# Side-chain choices in a nanobody against bacterial dephospho-CoA kinase

The starting design was a 125-residue nanobody that laid its CDR3 and part of its framework against a mostly helical surface of bacterial dephospho-CoA kinase. All structures and binding outcomes here were predicted by computer, not measured in the lab.

Target sequence: MDKEINKVYPGKTNIIGITGGVGAGKSTVLGYIGEHYNCRIILSDDVANDIKKKGYPAYDKLVELLGEGILGADGEIDRGKMASAIFNNKNMLKNVNNILHPAVNTFIINIIEDEKARGELDFVFVEAALLIENGYDKIADELWYVYASENVRRQRLRSSRGYSDEKITDILGKQLDDATFRKHCQFVIDNSGSLQEAAAQIDQRLSEFETR

Starting nanobody: EVQLVESGGGLVQPGGSLRLSCAASGFTFDDYYMYWVRQAPGKGLEWVSEIDDDNSKKKYPQSVRGRFTISRDNAKNTLYLQMNSLRPEDTAVYYCAKADGSIDEIIQYGGEVVRGQGTLVTVSS

This is the structural model for those sequences.
């Protein structure tokens, strides 16, 4: 069924966090959502890259901590020079993380509050690898777990990376387990099958926000 | 216990070549990004190369691009650095390092970086 113009969400922007393991297909899910819903999608990796640019408070703090030697000719932080600065010193990496993690979270929270104040969007979706660890369960209306069966994740990793089954097992063993995701997330998208099957689950869940 | 043992350093004339090796043990080698870093006398540490967990993505700073090649043999738990067209400014102690992900991921998410003891490369006439 096509999304209908007559779907009405209350005058409230709903905040949904998206998480899941490697090979589960989070980008496919977010692609569908972006095409079919009035929403903004925030990728924490993109935010992290943006806020390290000149003009952001995190840039200033990083330069103060690491020195101007991390800057390239254009005055932006050079990836290799920053890498050089942090590899020698466990405390330096920790200090960088202590600047960057809160800055990313603050920036995302500010986007969320701005969008809620505008009231123009039905949803804001936030995707991050450390969503649960960063306490987004206290900020988001829901956290969603993008799930795919182990066989499907193995096939996707094999086809995209060419990994052996042994290597895939090692990669999958390093992630949060299924039970941990389910414990912290209010909704599970089974993305083991077709896009249409995942889309139906997304549409059904988001339709429940029409009555909230 | 994680162990990283570098070898292959030595004295070489400018324009020469060396191949460094790093024997890894105490962890699942092919789960991790690996790195070469170096420290010239009286200087700070300089990142030299990054390789992903399966030998497919390799990154270098401009100072060594085109002259140095990082590689790994996951079956032998060994990291390599092929250094060609060596210059006096390449004189340094070279360290291999293990990390939980790409440098961008470590900066954003945190993680542990572990280095070996190093091997000295001297480029001199």
């Amino acid at each position: 069924m096509d999304k209908e113009i007559n779907k009405v969400y209350p005058g409230k922007t709903n905040i949904i966090g998206i998480t899941g393991g490697v090979g589960a297909g989070k980008s496919t899910v977010l692609g569908y959502i972006g095409e079919h819903y009035n929403c903004r999608i925030i990728l924490s990796d993109d935010v992290a890259n943006d806020i390290k640019k000149k003009g952001y408070p995190a840039y200033d703090k990083l330069v103060e901590l690491l020195g101007e030697g991390i800057l390239g000719a254009d005055g932006e932080i050079d990836r290799g020079k920053m890498a050089s600065a942090i590899f020698n010193n466990k405390n330096m990496l920790k200090n960088v993380n202590n600047i960057l993690h809160p800055a990313v979270n603050t920036f995302i929270i500010n986007i969320i509050e701005d969008e809620k104040a505008r009231g123009e969007l039905d949803f804001v979706f936030v995707e991050a690898a450390l969503l649960i660890e960063n306490g987004y369960d206290k900020i988001a209306d829901e956290l969603w777990y993008v799930y795919a069966s182990e066989n499907v994740r193995r096939q996707r990793l094999r086809s995209s990376r060419g990994y052996s089954d042994e290597k895939i097992t090692d990669i999958l063993g390093k992630q949060l387990d299924d039970a941990t995701f389910r414990k912290h997330c209010q909704f599970v998208i089974d993305n083991s099958g077709s896009l249409q099957e995942a889309a139906a689950q997304i549409d059904q869940r988001l339709s429940e926000f029409e009555t909230r | 216990e994680v162990q990283l043992v570098e070898s292959g350093g030595g004295l070489v004339q400018p324009g020469g070549s060396l191949r460094l090796s790093c024997a890894a043990s105490g962890f699942t080698f092919d789960d991790y990004y690996m790195y070469w870093v170096r420290q010239a006398p009286g200087k700070g540490l300089e990142w030299v190369s990054e390789i992903d967990d399966d030998n497919s993505k390799k990154k270098y700073p401009q100072s060594v691009r085109g002259r140095f090649t990082i590689s790994r043999d996951n079956a032998k738990n060994t990291l390599y650095l092929q250094m060609n067209s060596l210059r006096p400014e390449d004189t340094a102690v070279y360290y291999c390092a293990k990390a939980d992900g790409s440098i961008d991921e470590i900066i954003q998410y945190g993680g542990e970086v572990v280095r070996g003891q190093g091997t000295l490369v001297t480029v001199s006439s």

Numbering is sequential along each chain, not an antibody scheme. The binder's Tyr35, Val37, Leu45, Ile103 and Val113 surrounded target Phe87, while its Glu50 and Asp104 formed salt bridges with target Arg79. Further along CDR3, Ile106 and Ile107 met hydrophobic side chains and made backbone hydrogen bonds to target Asn97. CDR1 and CDR2 reached a more polar patch around target Tyr163 and Lys167.

## 1. Position 110

Mutating glycine 110 to histidine made predicted binding far weaker than in the starting design, which remained the incumbent. The CDR3 glycine had only grazed target Asn97, and the mutant could not be placed reliably. The loop may need glycine's small size or backbone freedom here.

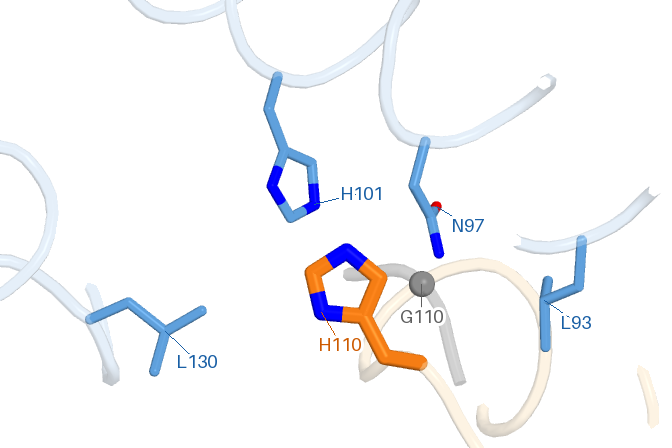
Glycine 110 to histidine near target Leu93, Asn97, His101 and Leu130, with the old residue gray, the new one orange and the target's residues blue. Dashes in these pictures mark polar contacts in a single prediction; a bond that most other predictions lack is treated as absent in the text.

## 2. Positions 35, 108 and 109

This design changed tyrosine 35 to valine, glutamine 108 to valine and tyrosine 109 to isoleucine, and was predicted to bind worse. In CDR1, Tyr35 had rested on target Phe87, while both CDR3 residues had hydrogen-bonded to target Asp45. No dependable pose emerged, but the new aliphatic side chains could supply neither a ring nor hydrogen bonds.

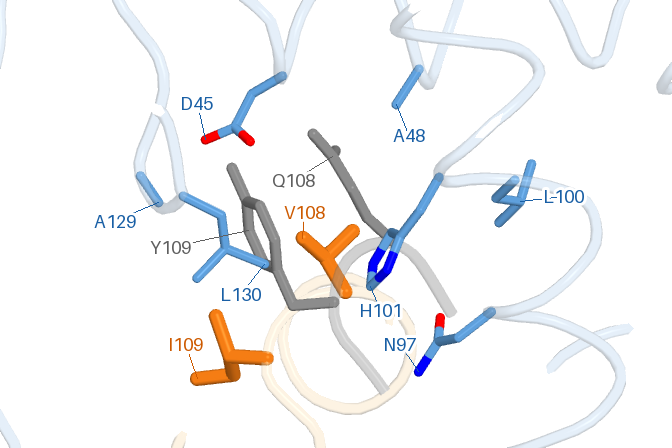
Glutamine 108 to valine and tyrosine 109 to isoleucine near target Asp45, Ala48 and Ala129.

## 3. Position 35

Changing tyrosine 35 to phenylalanine left predicted affinity about the same, and the incumbent stayed. The ring still met target Phe87, suggesting that the hydroxyl was dispensable. The pose shifted, however: framework Val37 and Leu45 left Phe87, while binder Ile106 gained contact with it.

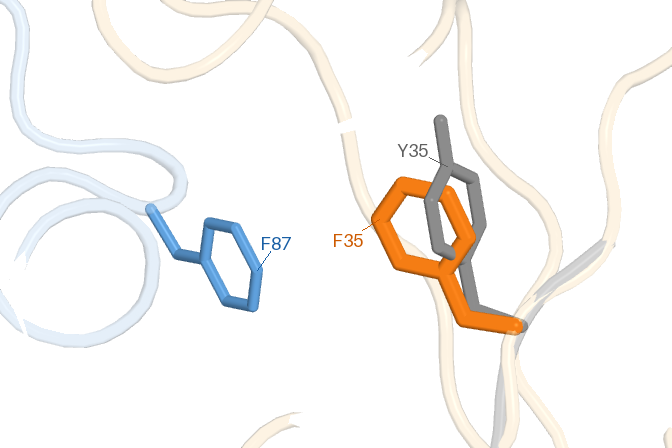
Tyrosine 35 to phenylalanine beside target Phe87, with the old binder laid onto the new pose.

## 4. Positions 35, 107 and 111

With tyrosine 35 to threonine, isoleucine 107 to phenylalanine and glycine 111 to leucine, predicted affinity was much lower. Ile107 had nestled against target Met82 and Ile86, and Gly111 had skimmed target Leu93 and Asn97. The new pose was uncertain. Crowding in CDR3 and loss of the ring beside target Phe87 were both plausible causes.

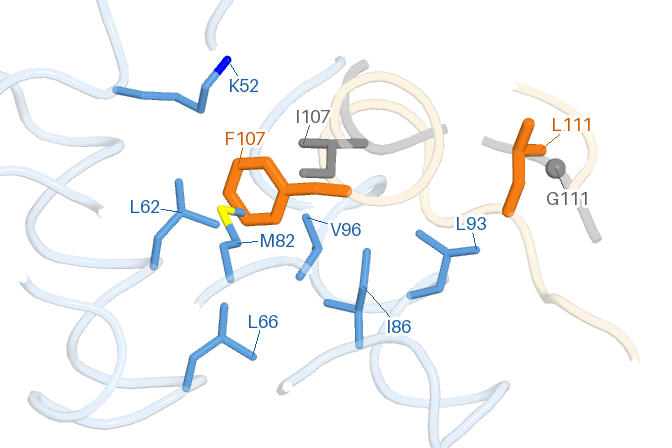
Isoleucine 107 to phenylalanine and glycine 111 to leucine, overlaid on the earlier pose near target Met82, Ile86, Leu93 and Val96.

## 5. Positions 53, 54 and 103

Combining aspartate 53 to valine, aspartate 54 to alanine and isoleucine 103 to glutamate gave far weaker predicted binding. The CDR2 aspartates had leaned on target Lys167 and Tyr163, respectively, and Ile103 on target Arg79, Ala83 and Phe87. A charge in that largely nonpolar spot may have been costly, though there was no trustworthy pose to check.

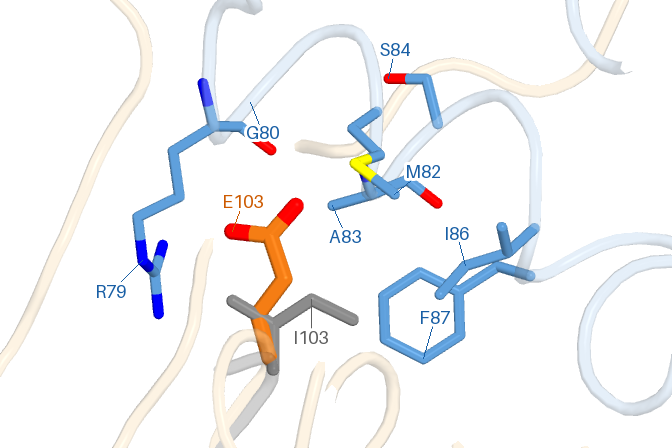
Isoleucine 103 to glutamate, overlaid on the earlier pose near target Arg79, Ala83 and Phe87.

## 6. Position 113

Predicted affinity was higher after mutating valine 113 to isoleucine, and this design became the incumbent. The CDR3 valine had packed against target Phe87; isoleucine kept that contact and also reached target Leu93. Its extra carbon probably filled space between the two hydrophobic side chains.

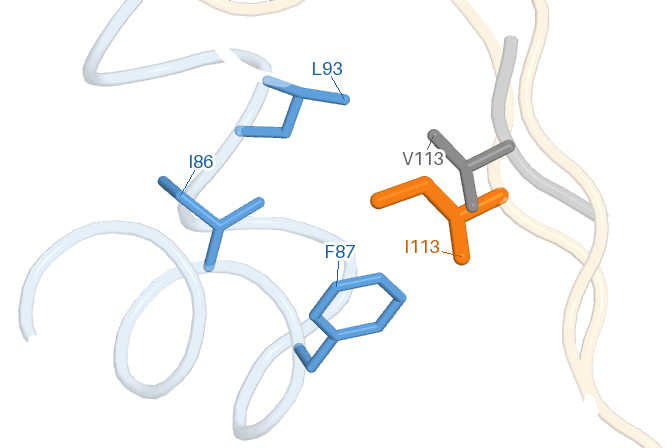
Valine 113 to isoleucine beside target Ile86, Phe87 and Leu93.

## 7. Positions 30, 103 and 108

Together, aspartate 30 to glycine, isoleucine 103 to phenylalanine and glutamine 108 to tyrosine left predicted binding essentially unchanged and were not kept. Gly30 in CDR1 made a backbone hydrogen bond to target Lys167. Phe103 picked up target Arg79, Met82 and Ile86 but gave up Phe87, while Tyr108 extended beyond target Ala48 to Leu100, His101 and Val104. The wider footprint brought no predicted benefit, for reasons the contacts did not reveal.

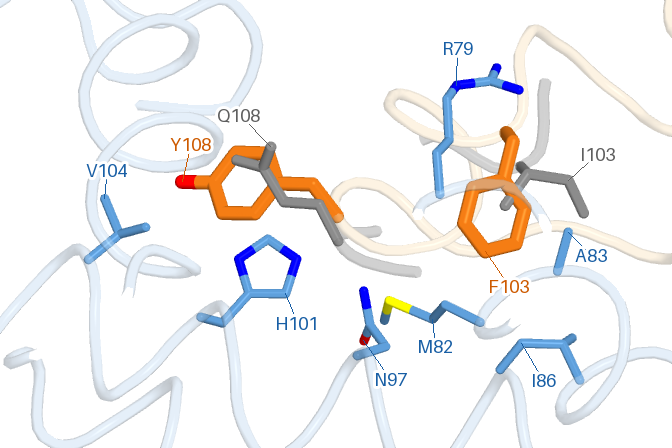
Glutamine 108 to tyrosine and isoleucine 103 to phenylalanine near target Arg79, Met82, Ile86, His101 and Val104.

## 8. Positions 54, 103 and 107

A design carrying aspartate 54 to isoleucine, isoleucine 103 to leucine and isoleucine 107 to valine was predicted to bind better and took over as incumbent. Ile54 settled onto target Tyr163, which aspartate had only brushed in the previous incumbent. Leu103 traded target Phe87 for Arg79, and Val107 lost target Ile86 but held Met82, Val96, Leu100 and the backbone bond to Asn97. Elsewhere, binder Asp31 gained a salt bridge to target Lys167. A nonpolar partner for the tyrosine ring may have helped, but no mutation was tested alone.

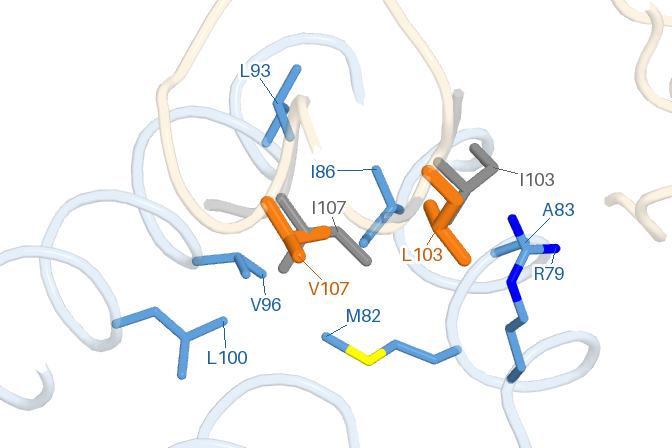
Isoleucine 107 to valine and isoleucine 103 to leucine near target Arg79, Met82, Ala83, Val96 and Leu100.

## 9. Positions 31, 102 and 113

Mutating aspartate 31 to asparagine, serine 102 to glycine and isoleucine 113 to tryptophan lowered predicted affinity. Asn31 replaced a like-charge approach to target Asp170 with a hydrogen bond, but surrendered salt bridges to target Lys167 and Lys174. Gly102 lost a faint contact with target Arg79. Trp113 kept target Phe87 and exchanged Leu93 for Ile86, while binder Tyr35 came off Phe87. Both lost charge pairing and excess bulk could have contributed.

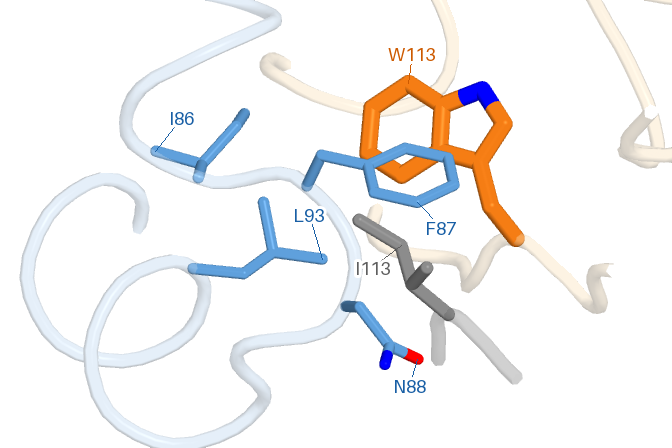
Isoleucine 113 to tryptophan beside target Ile86, Phe87, Asn88 and Leu93.

## 10. Positions 103 and 104

With leucine 103 to isoleucine and aspartate 104 to glutamate, predicted binding was stronger, and both were carried forward. The restored Ile103 regained target Phe87 while keeping Arg79 and Ala83. Glu104 preserved the salt bridge to target Arg79 and also lay against that residue. Isoleucine's branching, glutamate's longer reach or both may have improved the fit.

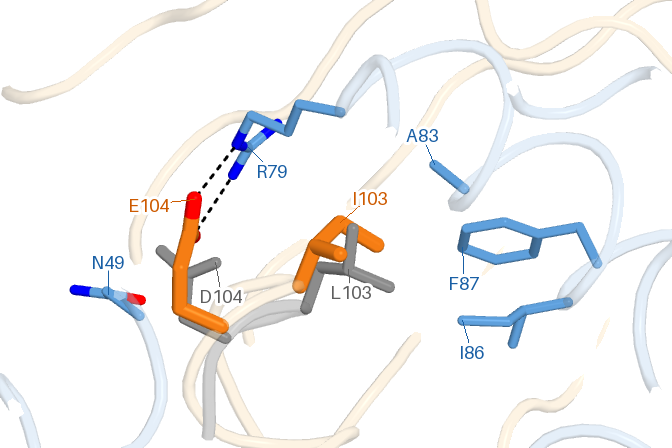
Leucine 103 to isoleucine and aspartate 104 to glutamate near target Arg79, Ala83 and Phe87.

## 11. Position 35

The single mutation of tyrosine 35 to arginine left predicted affinity far lower. Tyrosine had packed against target Phe87, whereas the mutant had no convincing placement. Since phenylalanine had been tolerated, the likely problem was exchanging a ring for a flexible, charged side chain within a hydrophobic cluster.

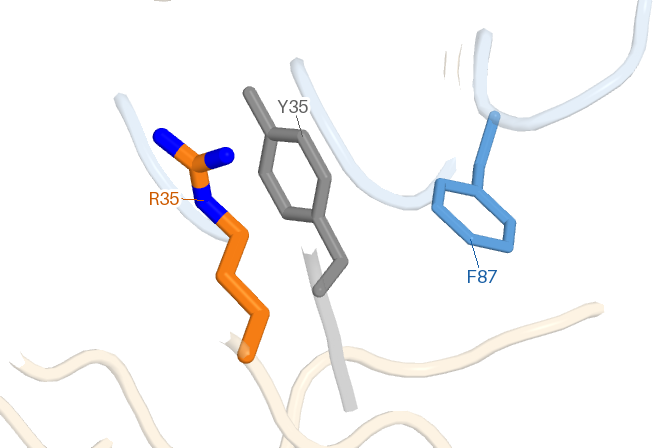
Tyrosine 35 to arginine beside target Phe87.

## 12. Positions 35, 104 and 111

This design introduced tyrosine 35 to histidine, glutamate 104 to tyrosine and glycine 111 to histidine, and was predicted to bind much worse. It made the partner of target Phe87 smaller and more polar, removed an acid paired with target Arg79, and added bulk where glycine had skimmed target Leu93. Without a reliable pose or separate tests, these effects could not be untangled.

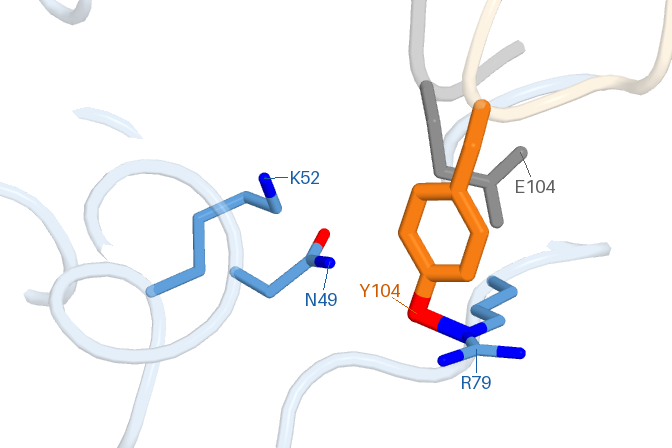
Glutamate 104 to tyrosine near target Asn49, Lys52 and Arg79.

## 13. Positions 30 and 111

Changing aspartate 30 to glutamate and glycine 111 to lysine weakened predicted binding. Position 30 lost its backbone hydrogen bond to target Lys167, and Lys111, like glycine, hardly engaged target Leu93. CDR1 found new hydrogen bonds to target Ser164 and Glu166, but these perhaps failed to offset further losses: binder Asp53's salt bridge to Lys167 and binder Leu45's contact with target Phe87.

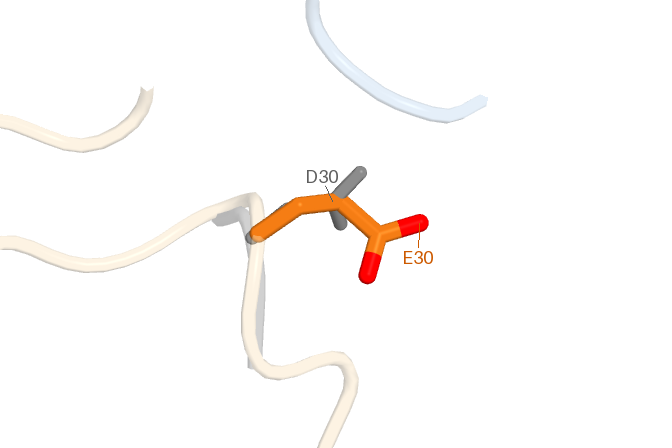
Aspartate 30 to glutamate, with the old binder laid onto the new pose and no target residue close enough to draw.

## 14. Positions 35 and 97

Pairing tyrosine 35 to valine with alanine 97 to leucine gave lower predicted affinity. Both positions touched target Phe87 before and after, so the contacts did not explain the drop. Possibly a larger residue at the base of CDR3 could not stand in for the missing ring.

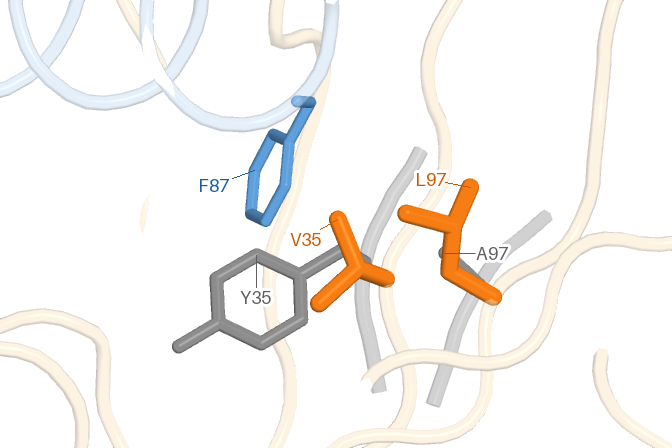
Tyrosine 35 to valine and alanine 97 to leucine beside target Phe87.

## 15. Positions 104 and 107

After glutamate 104 to tyrosine and valine 107 to leucine, predicted binding was much weaker. The resulting pose was unreliable, but tyrosine could not replace the salt bridge to target Arg79. Leucine, which branches further from the backbone than valine or isoleucine, may also have fitted poorly among target Met82, Val96 and Leu100.

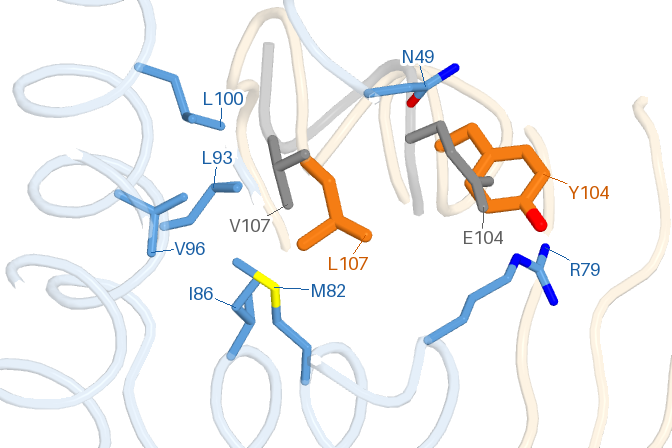
Valine 107 to leucine and glutamate 104 to tyrosine near target Arg79, Met82, Val96 and Leu100.

## 16. Positions 53, 59 and 112

The design with aspartate 53 to valine, lysine 59 to tyrosine and glutamate 112 to valine was predicted to bind worse. Val53 gave up a hydrogen bond to target Tyr163 and a salt bridge to target Lys167. Tyr59 removed a positive charge near target Arg79 but scarcely touched it, and Val112 lost a marginal contact with target Leu93. The lost polar bonds may have outweighed any relief from repulsion.

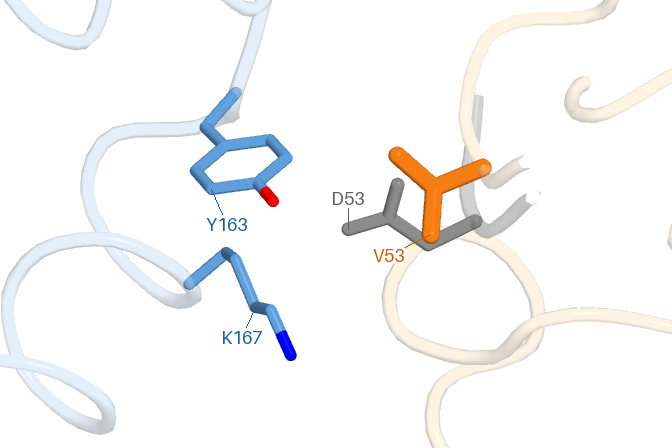
Aspartate 53 to valine beside target Tyr163 and Lys167.

## 17. Positions 104 and 110

Mutating glutamate 104 to leucine and glycine 110 to arginine sharply lowered predicted affinity. Leu104 still lay against target Arg79 but could not pair with its charge, and position 110 now grazed target Leu130 instead of Asn97. The pose shifted, with binder Glu105 gaining a salt bridge to Arg79 as binder Glu50 lost its own. Either mutation could have been responsible, since replacing Gly110 alone had already been costly.

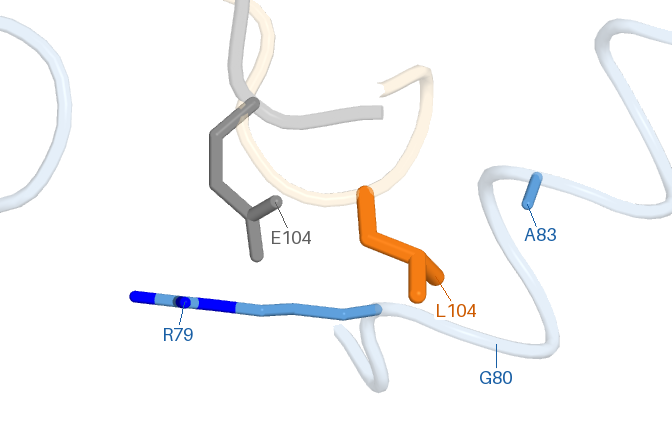
Glutamate 104 to leucine near target Arg79, Gly80 and Ala83, with the old binder laid onto the new pose.

## What this target wants from a binder

Design 10 ranked best, with a confidently modelled interface and far stronger predicted binding than the start. Its net mutations were aspartate 54 to isoleucine, aspartate 104 to glutamate, isoleucine 107 to valine and valine 113 to isoleucine.

Final nanobody: EVQLVESGGGLVQPGGSLRLSCAASGFTFDDYYMYWVRQAPGKGLEWVSEIDDINSKKKYPQSVRGRFTISRDNAKNTLYLQMNSLRPEDTAVYYCAKADGSIEEIVQYGGEIVRGQGTLVTVSS

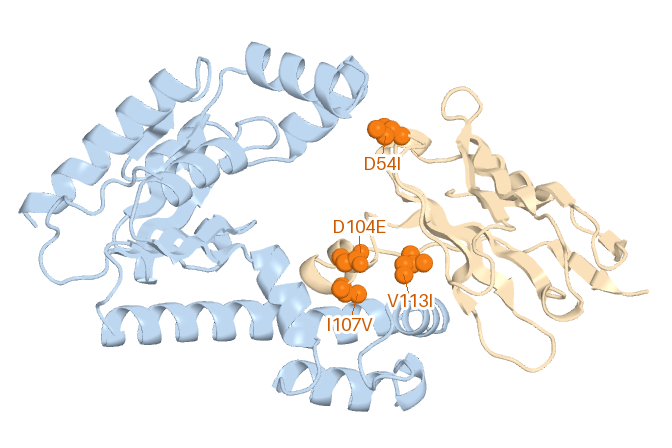
The whole final complex, with the target pale blue, the binder pale orange and side chains that differ from the start as orange spheres.

The predictions favored a snug hydrophobic collar around target Phe87: tyrosine or phenylalanine at binder position 35 and isoleucine at 103 and 113, supported by framework Val37 and Leu45. They also favored an acid at 104, joining Glu50 against target Arg79, and a compact, beta-branched residue at 107 against target Met82, Val96 and Leu100. At the polar patch, the best design set Ile54 on target Tyr163 and kept Asp31 and Asp53 paired with target Lys167.

The clearest things to avoid were arginine at binder position 35 and histidine in place of Gly110, each tested alone. Combined mutations also argued, less directly, against a charge at 103, removing the acid at 31, 53 or 104, enlarging Gly111, or putting large aromatics at 107 and 113.